# Substitutions in a minibinder against 5-hydroxyisourate hydrolase

This site on 5-hydroxyisourate hydrolase from Pseudomonadota poses a mixed chemical problem. Its strands display leucines and a proline beside histidines and an arginine, while loops add threonines and a tyrosine. A binder has to cover the greasy groups without stranding polar ones away from water.

Target sequence: MAKAWLRMCLGALLVLLSSQPCVADDNPLSVHVLNTTTGLPSANVSVTLDKKIDGHWQPLAQALTDAQGRVKQLYPAQQAMQSGVYRVTFQTGQWFEQRGEKTFFPEASVVFSVDGTVAHYHIPLLISPYGYSTYRGN

Starting binder, 89 residues: QELEDLLNAAAGGDPAGEKELRKEMKKRLKEAKENDESDEFIEFMRKLLPNHAPAAERMLKNLFEGEFDEDDFDMYFVVFLQFYRQQNQ

Computed backbone of the complex, before any changes:
């Protein structure tokens, strides 16, 4: 009778629906800024995120670093991070200027590729008035 | 010792040596925190940088003051290794 097959199909569907992976609590993109002259995090650094779409930078987000020099959730909320080329721009010149320091760099930008192989990207930035460096964080 | 061998490999730019040093240093930092030996660990690490490196020392102290943070440790490790390489050139 068709009722046994229907119950098996319904049971399989419910298991599949109930076994969907939870969306991770963590945002897919975070950044962290530290002043290597002082060893202290850089709070209140203005940060913007762009994605390259059809050869043009499209704005996605902006934020300020917190007291620990971080933006923990830079990617727009409730959106999966799509593959592509992104640019994070740190207004480090503005940050140094507000502290009474001169710098050679009006800003620092990090362009990076997302290929969908990891769930989270972390972009640390180490800054001083005359240099900056980055590496792929965790 | 093993740590000194790892330091020499990492300072020479060996990626495998750098990976092993990072793993060992993280392990020792966590053990020092668990055993309430942070002052001893800070003193040990400071002796590896005989030239004054107050920024690196401050970062290390901050790692002990709160809950362990992987990103803060990675940042400290990069900064420590930069200073270590500079003084051994």
């Amino acid at each position: 009778m068709a009722k046994a097959w229907l119950r098996m199909c319904l049971g399989a569907l419910l298991v599949l629906l109930s076994s969907q992976p939870c969306v991770a609590d963590d945002n897919p993109l975070s950044v962290h800024v530290l002043n290597t002259t002082t060893g202290l995090p850089s709070a209140n650094v203005s940060v913007t995120l762009d994605k390259k779409i059809d050869g043009h930078w499209q704005p996605l987000a902006q934020a300020l670093t917190d007291a620990q020099g971080r933006v923990k959730q830079l990617y727009p909320a409730q959106q999966a991070m799509q593959s592509g080329v992104y640019r994070v721009t740190f207004q480090t010149g503005q940050w140094f200027e507000q502290r009474g320091e001169k710098t050679f760099f009006p800003e620092a930008s990090v362009v990076f590729s997302v290929d969908g192989t990891v769930a989270h990207y972390h972009i640390p930035l180490l800054i001083s008035p005359y240099g900056y460096s980055t590496y792929r964080g965790n | 010792q093993e740590l000194e061998d790892l330091l020499n490999a990492a300072a020479g730019g060996d990626p495998a040596g750098e990976k092993e040093l990072r793993k060992e240093m993280k392990k020792r930092l966590k053990e020092a925190k668990e055993n309430d030996e942070s002052d001893e660990f800070i003193e040990f690490m400071r002796k590896l940088l005989p030239n004054h490196a107050p920024a690196a020392e401050r970062m290390l102290k901050n790692l002990f003051e709160g809950e362990f943070d992987e990103d803060d440790f990675d940042m400290y490790f990069v900064v420590f290794l930069q200073f270590y390489r500079q003084q051994n050139q």

All structures and binding effects described here were predicted rather than measured. A script built each candidate from the parent, the best design up to that point.

## M59L/D69L/D74E

In the starting binder, M59 on helix 4 lay against target L34 and G39, loop residue D69 formed a salt bridge with target R70, and D74 on helix 5 hydrogen-bonded to target N138. In the predictions, M59L/D69L/D74E appeared to compromise binding severely and was dropped. L59 kept methionine's partners, E74 met target Y135 and binder V79 reached target T36, but L69 made no lasting contact. The lost salt bridge was a plausible cause.

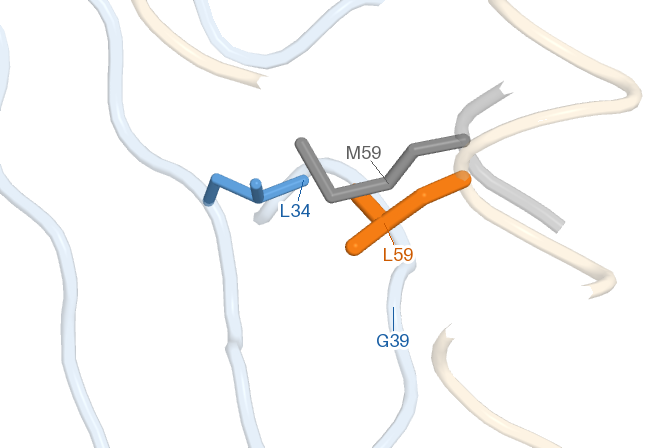
M59L beside target L34 and G39, with the old side chain gray, the new one orange and target residues blue. Dashes in these pictures mark polar contacts in a single prediction; only those that persist from model to model count as bonds in the text.

## R58D/D69N/D71E

Binder R58 hydrogen-bonded to the backbone of target T38 and leaned on L40. Binder D69 and D71 paired with target R70, D71 also touching H122. With R58D/D69N/D71E installed, the candidate was predicted to be a far inferior binder and was discarded. No reliable placement emerged, so contacts could not explain why.

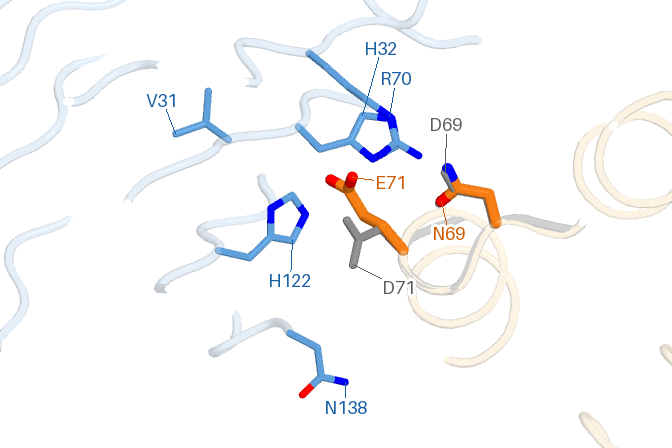
D71E and D69N laid onto the parent's pose, near target H32, R70 and H122.

## D69E/D72S/D74I

Binder D69 and D72 both formed salt bridges with target R70, while D74 bonded to target N138. D69E/D72S/D74I was expected to lower affinity sharply and was not kept. Its position was uncertain, although lengthening one acid and removing another may have spoiled the pairing with the arginine.

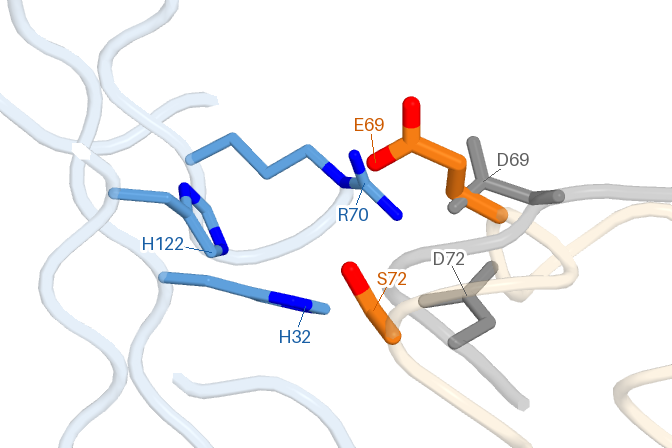
D72S and D69E laid onto the parent's pose, near target H32, R70 and H122.

## A55G/D72T/M75Y

Binder A55 touched target T38, D72 paired with target R70, and M75 nestled among target H32, L34, P124 and L126. As modelled, A55G/D72T/M75Y appeared to weaken binding greatly, so the parent stayed. With no dependable pose, the reasons are guesses: glycine can loosen a helix, and a rigid ring may not fit where flexible methionine did.

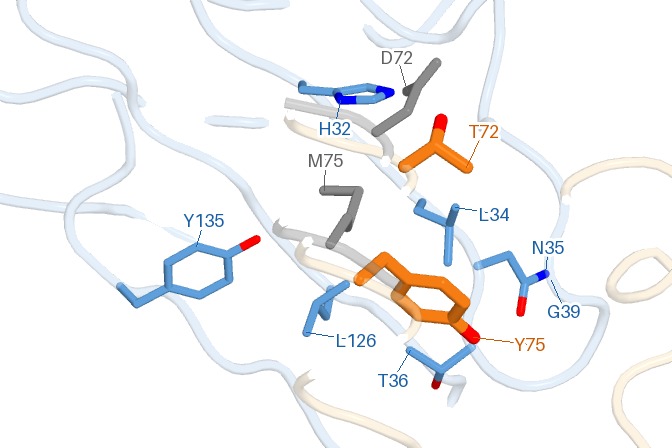
M75Y and D72T laid onto the parent's pose, near target H32, L34 and L126.

## D72W/D74V/M75N

These substitutions replaced the helix 5 acids facing target R70 and N138, and the methionine beside target L34 and L126. The candidate was computed to be a much poorer binder and was set aside. It found no convincing pose; polar asparagine was probably ill suited to the leucines.

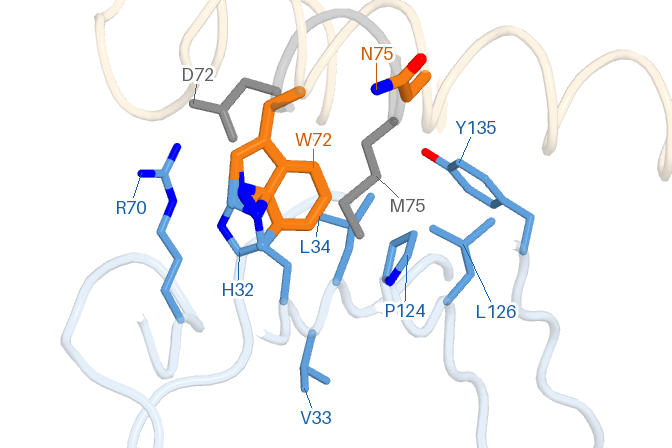
M75N and D72W with target H32, L34, R70 and L126.

## A55L/D71Q/D72Y

Binder A55 rested on target T38, and D71 and D72 offered negative charge to target R70. A55L/D71Q/D72Y was expected to reduce affinity greatly and was rejected. L55 touched target T36. Q71 stayed against target H122 and hydrogen-bonded to R70 and the N138 backbone, while Y72 met target L34 and bonded to the G39 backbone. These neutral contacts apparently could not replace the salt bridges.

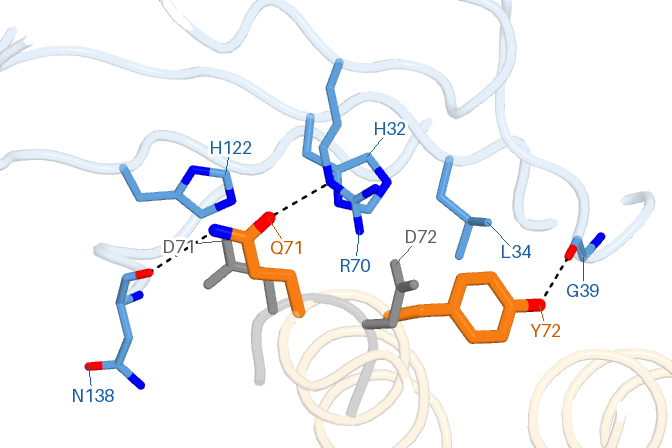
D71Q and D72Y with target L34, G39, R70, H122 and N138.

## M59L/D69S/M75Y

Binder M59 and M75 shared target L34, and D69 engaged target R70. In the calculation, M59L/D69S/M75Y appeared to damage binding badly, and the parent remained. No trustworthy complex emerged; lost charge and altered nonpolar shape could each have contributed.

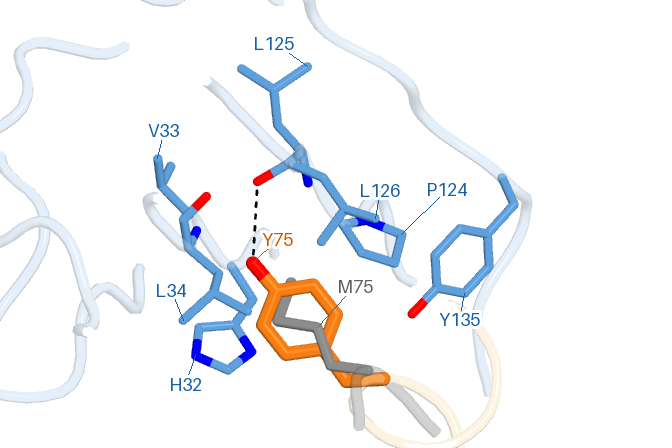
M75Y among target H32, L34, P124 and L126.

## D71A/M75S/V79K

On helix 5, binder D71 met target R70 and H122, while M75 and V79 both touched target L126. With D71A/M75S/V79K in place, the binder was predicted to be far weaker and was abandoned. Its placement was unresolved. Shorter side chains plausibly gave up pairing and packing, while lysine brought charge toward a leucine.

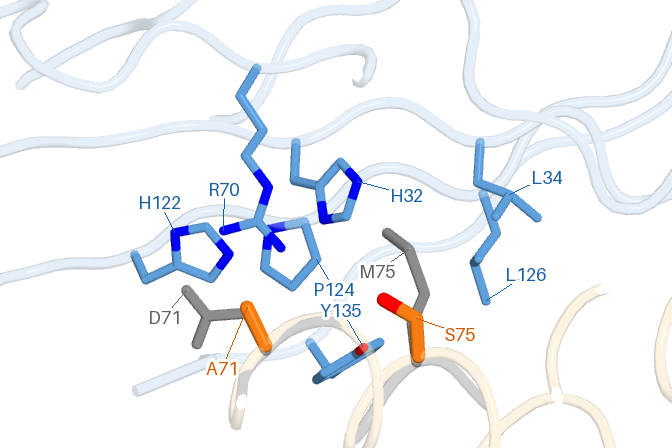
M75S and D71A laid onto the parent's pose, near target L34, R70, H122 and L126.

## F44E/D74E/V78R

Binder F44, on helix 3, had no regular target partner; D74 bonded to target N138, and V78 lay against target Y135. F44E/D74E/V78R was expected to raise affinity, and this candidate became the parent.

E74 and R78 both packed against target Y135, while E44 stayed out of contact. Binder Y76 gained target L34 as M59 lost it, and binder V79 reached target T36. Longer side chains may suit the tyrosine because their methylene groups can cover its ring while their charged tips remain in water. No substitution was tested alone, so the credit belongs to the set.

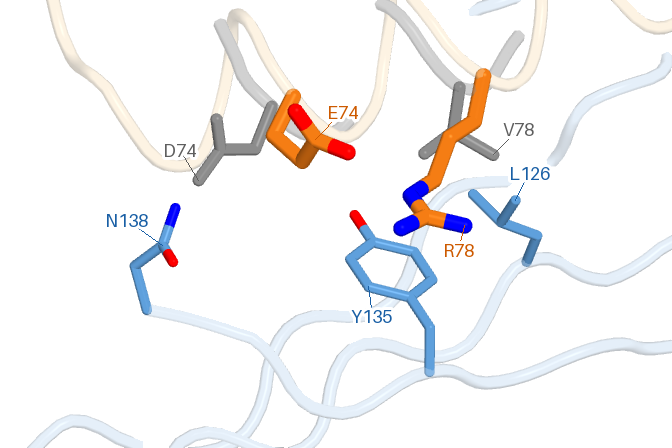
V78R and D74E with target L126, Y135 and N138.

## D39E/M59S/E74D

In the new parent, D39 on helix 3 lacked a target contact, M59 touched target G39, and E74 lay on target Y135. By prediction, D39E/M59S/E74D appeared to impair binding heavily and was dropped. E39 remained unengaged, S59 only grazed target G39, and binder V79 lost target T36 and L126. Hydrogen bonds formed from D74 to target N138 and from binder N62 to the target G39 backbone, but seemingly did not repay the lost packing.

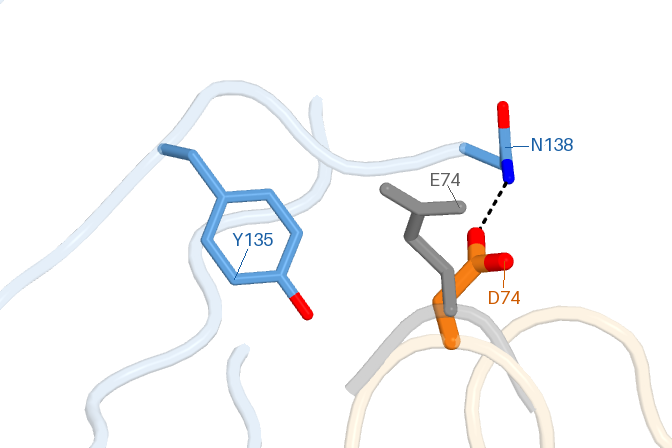
E74D with target Y135 and N138.

## A55M/M59H/M75L

Binder A55 skimmed target residues T36 to G39, and M59 touched target G39. Besides its packing, binder M75 made a backbone hydrogen bond with target Y135. Carrying A55M/M59H/M75L, the candidate was modelled as a far inferior binder and was discarded. No pose was secure. Branched leucine may not mimic methionine here, though crowding from helix 4 was equally possible.

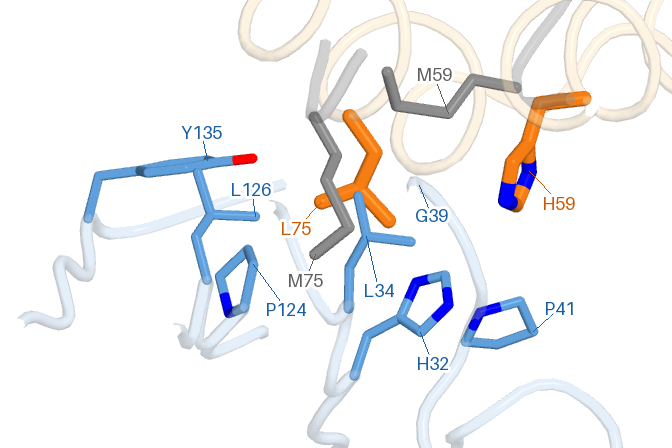
M75L and M59H with target H32, L34, G39 and L126.

## E31R/N62Y/Q82L

Binder N62, on helix 4, brushed target Q68, while E31 on helix 2 and Q82 on helix 5 had no consistent partners. E31R/N62Y/Q82L was expected to lower affinity and was not retained. Y62 settled against target P41 and L82 against target T36, with R31 still out of contact. The added packing did not explain the decline.

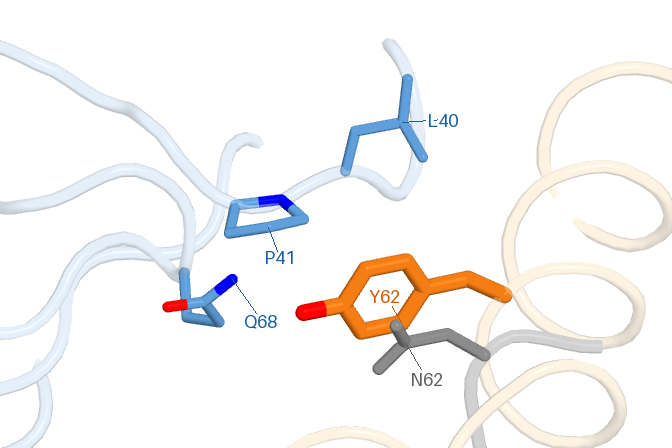
N62Y with target L40, P41 and Q68.

## M59A/D71E/R78M

Binder M59 contacted target G39, D71 met target R70 and H122, and R78 covered target Y135. In the model, M59A/D71E/R78M appeared to compromise binding, leaving the parent in place. Each replacement kept those partners, and E71 added hydrogen bonds to target H32 and H122. Binder R58 gained packing against target T38, and binder F83 replaced V79 on target T36. The contacts gave no clear cause, though methionine's bulk or arginine's charge may have mattered.

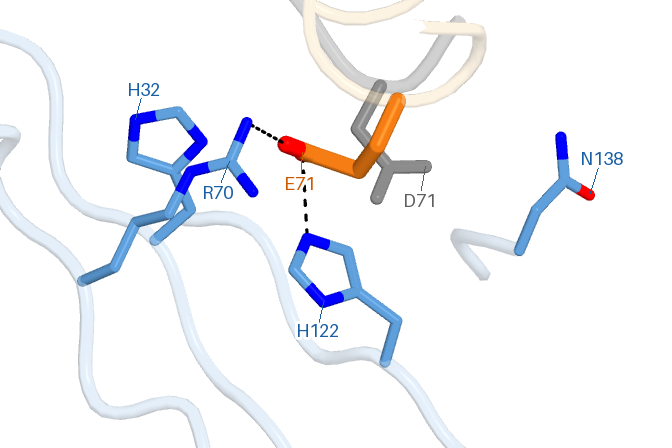
D71E with target H32, R70, H122 and N138.

## E74F/R78D/F83L

Binder E74 and R78 lay against target Y135, and F83 lightly touched target T36. With E74F/R78D/F83L installed, the binder was predicted to be much weaker and was rejected. D78 touched and hydrogen-bonded to target Y135, but F74 hardly reached it and L83 disengaged. The binder shifted: its F68 met target P41, R58 lost target T38 and L40, and D71 left target H122. Changes on helix 5 thus seemed to unseat helix 4 as well.

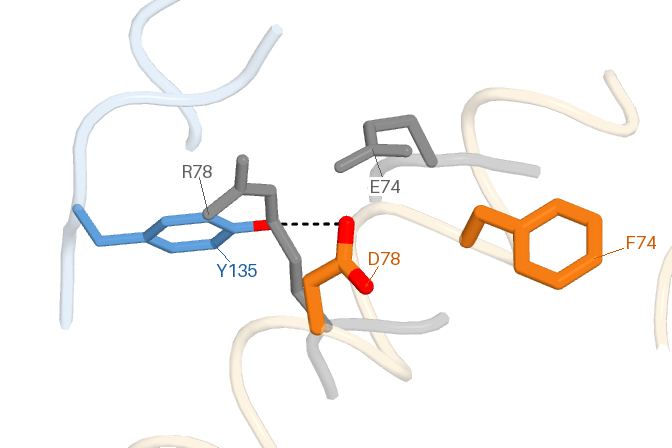
R78D and E74F beside target Y135, with the parent laid onto the candidate's pose.

## A55H/R58H/D71H

Histidines replaced binder A55 and R58, both near target T38, and binder D71, which paired with target R70. The set was expected to cut affinity steeply and was dropped. No credible pose resulted. Mostly neutral histidine probably offered neither arginine's reach nor aspartate's charge.

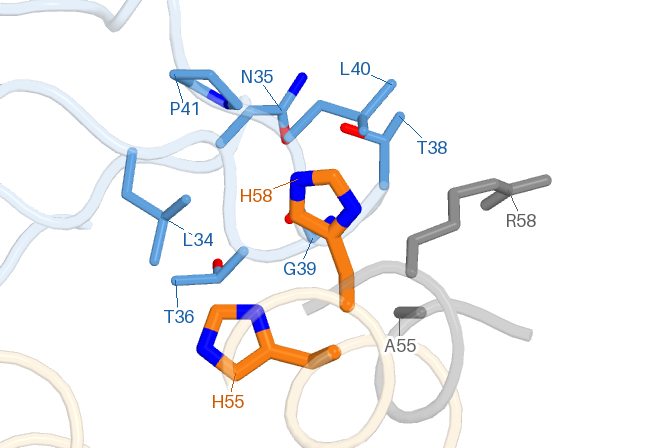
A55H and R58H with target T36, T38, G39 and L40.

## M45R/Y76F/F80S

Binder Y76 rested on target L34, whereas M45 on helix 3 and F80 on helix 5 made no persistent target contact. As computed, M45R/Y76F/F80S appeared to weaken binding and was not kept. None of the new residues held the target, although binder M59 regained target L34. Losing the tyrosine contact may have hurt, or the polar replacements may have disturbed the binder's own packing.

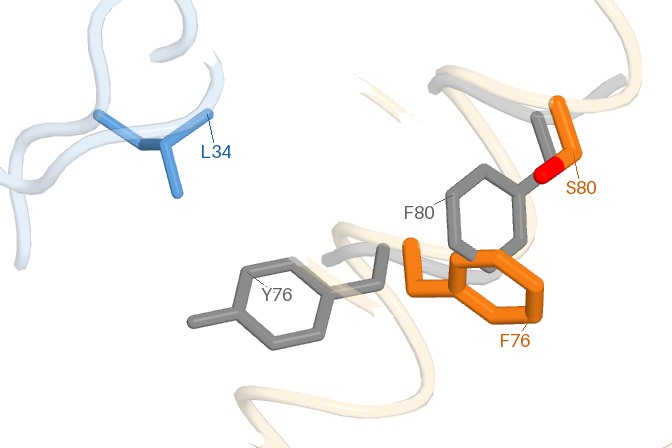
Y76F and F80S with target L34.

## E2T/E65A/V79A

Binder V79 packed against target T36 and L126; E2 in a loop and E65 on helix 4 had no stable target partners. With E2T/E65A/V79A installed, the candidate was predicted to be a superior binder and became the parent. T2 and A65 stayed out of contact, and A79 only grazed valine's partners, but binder M59 regained target L34 and binder F83 settled on target T36. The smaller side chain perhaps let its neighbours approach, although removing two negative charges could also have helped.

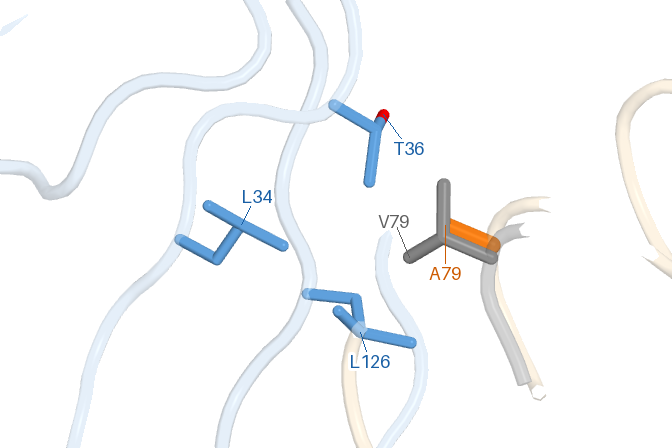
V79A with target L34, T36 and L126.

## What this target wants from a binder

The best design combined F44E/D74E/V78R with E2T/E65A/V79A and was predicted to bind far better than the starting one.

Final sequence: QTLEDLLNAAAGGDPAGEKELRKEMKKRLKEAKENDESDEFIEEMRKLLPNHAPAAERMLKNLFAGEFDEDDFEMYFRAFLQFYRQQNQ

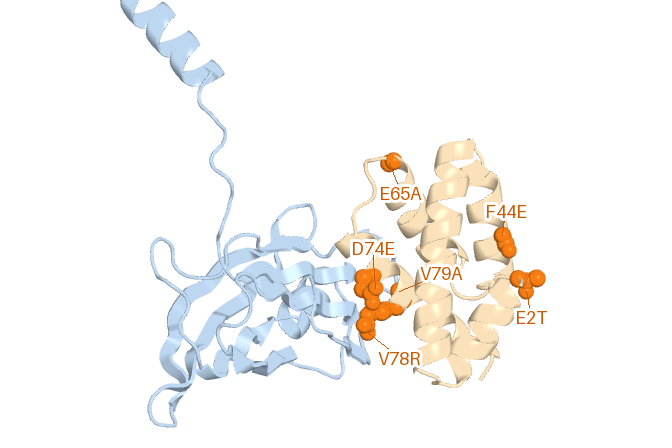
The final complex, with the target pale blue, the binder pale orange and side chains that differ from the start shown as orange spheres.

The predictions favor aspartates at binder positions 69, 71 and 72 around target R70, with D71 also hydrogen-bonding to target H32 and H122. Beside them, they favor flexible, nonpolar M75 among target H32, L34, P124 and L126, with binder M59 and Y76 helping to cover L34. Around that center, they favor long, charged E74 and R78 against target Y135, R58 reaching the target T38 backbone and L40, and aromatic F83 on target T36. Binder position 79 can be small.

They argue against neutralizing the acidic cluster, replacing M59 or M75, shortening R58, or assuming that extra contacts make a better design. Because every candidate carried several substitutions, each preference for a single position remains an inference.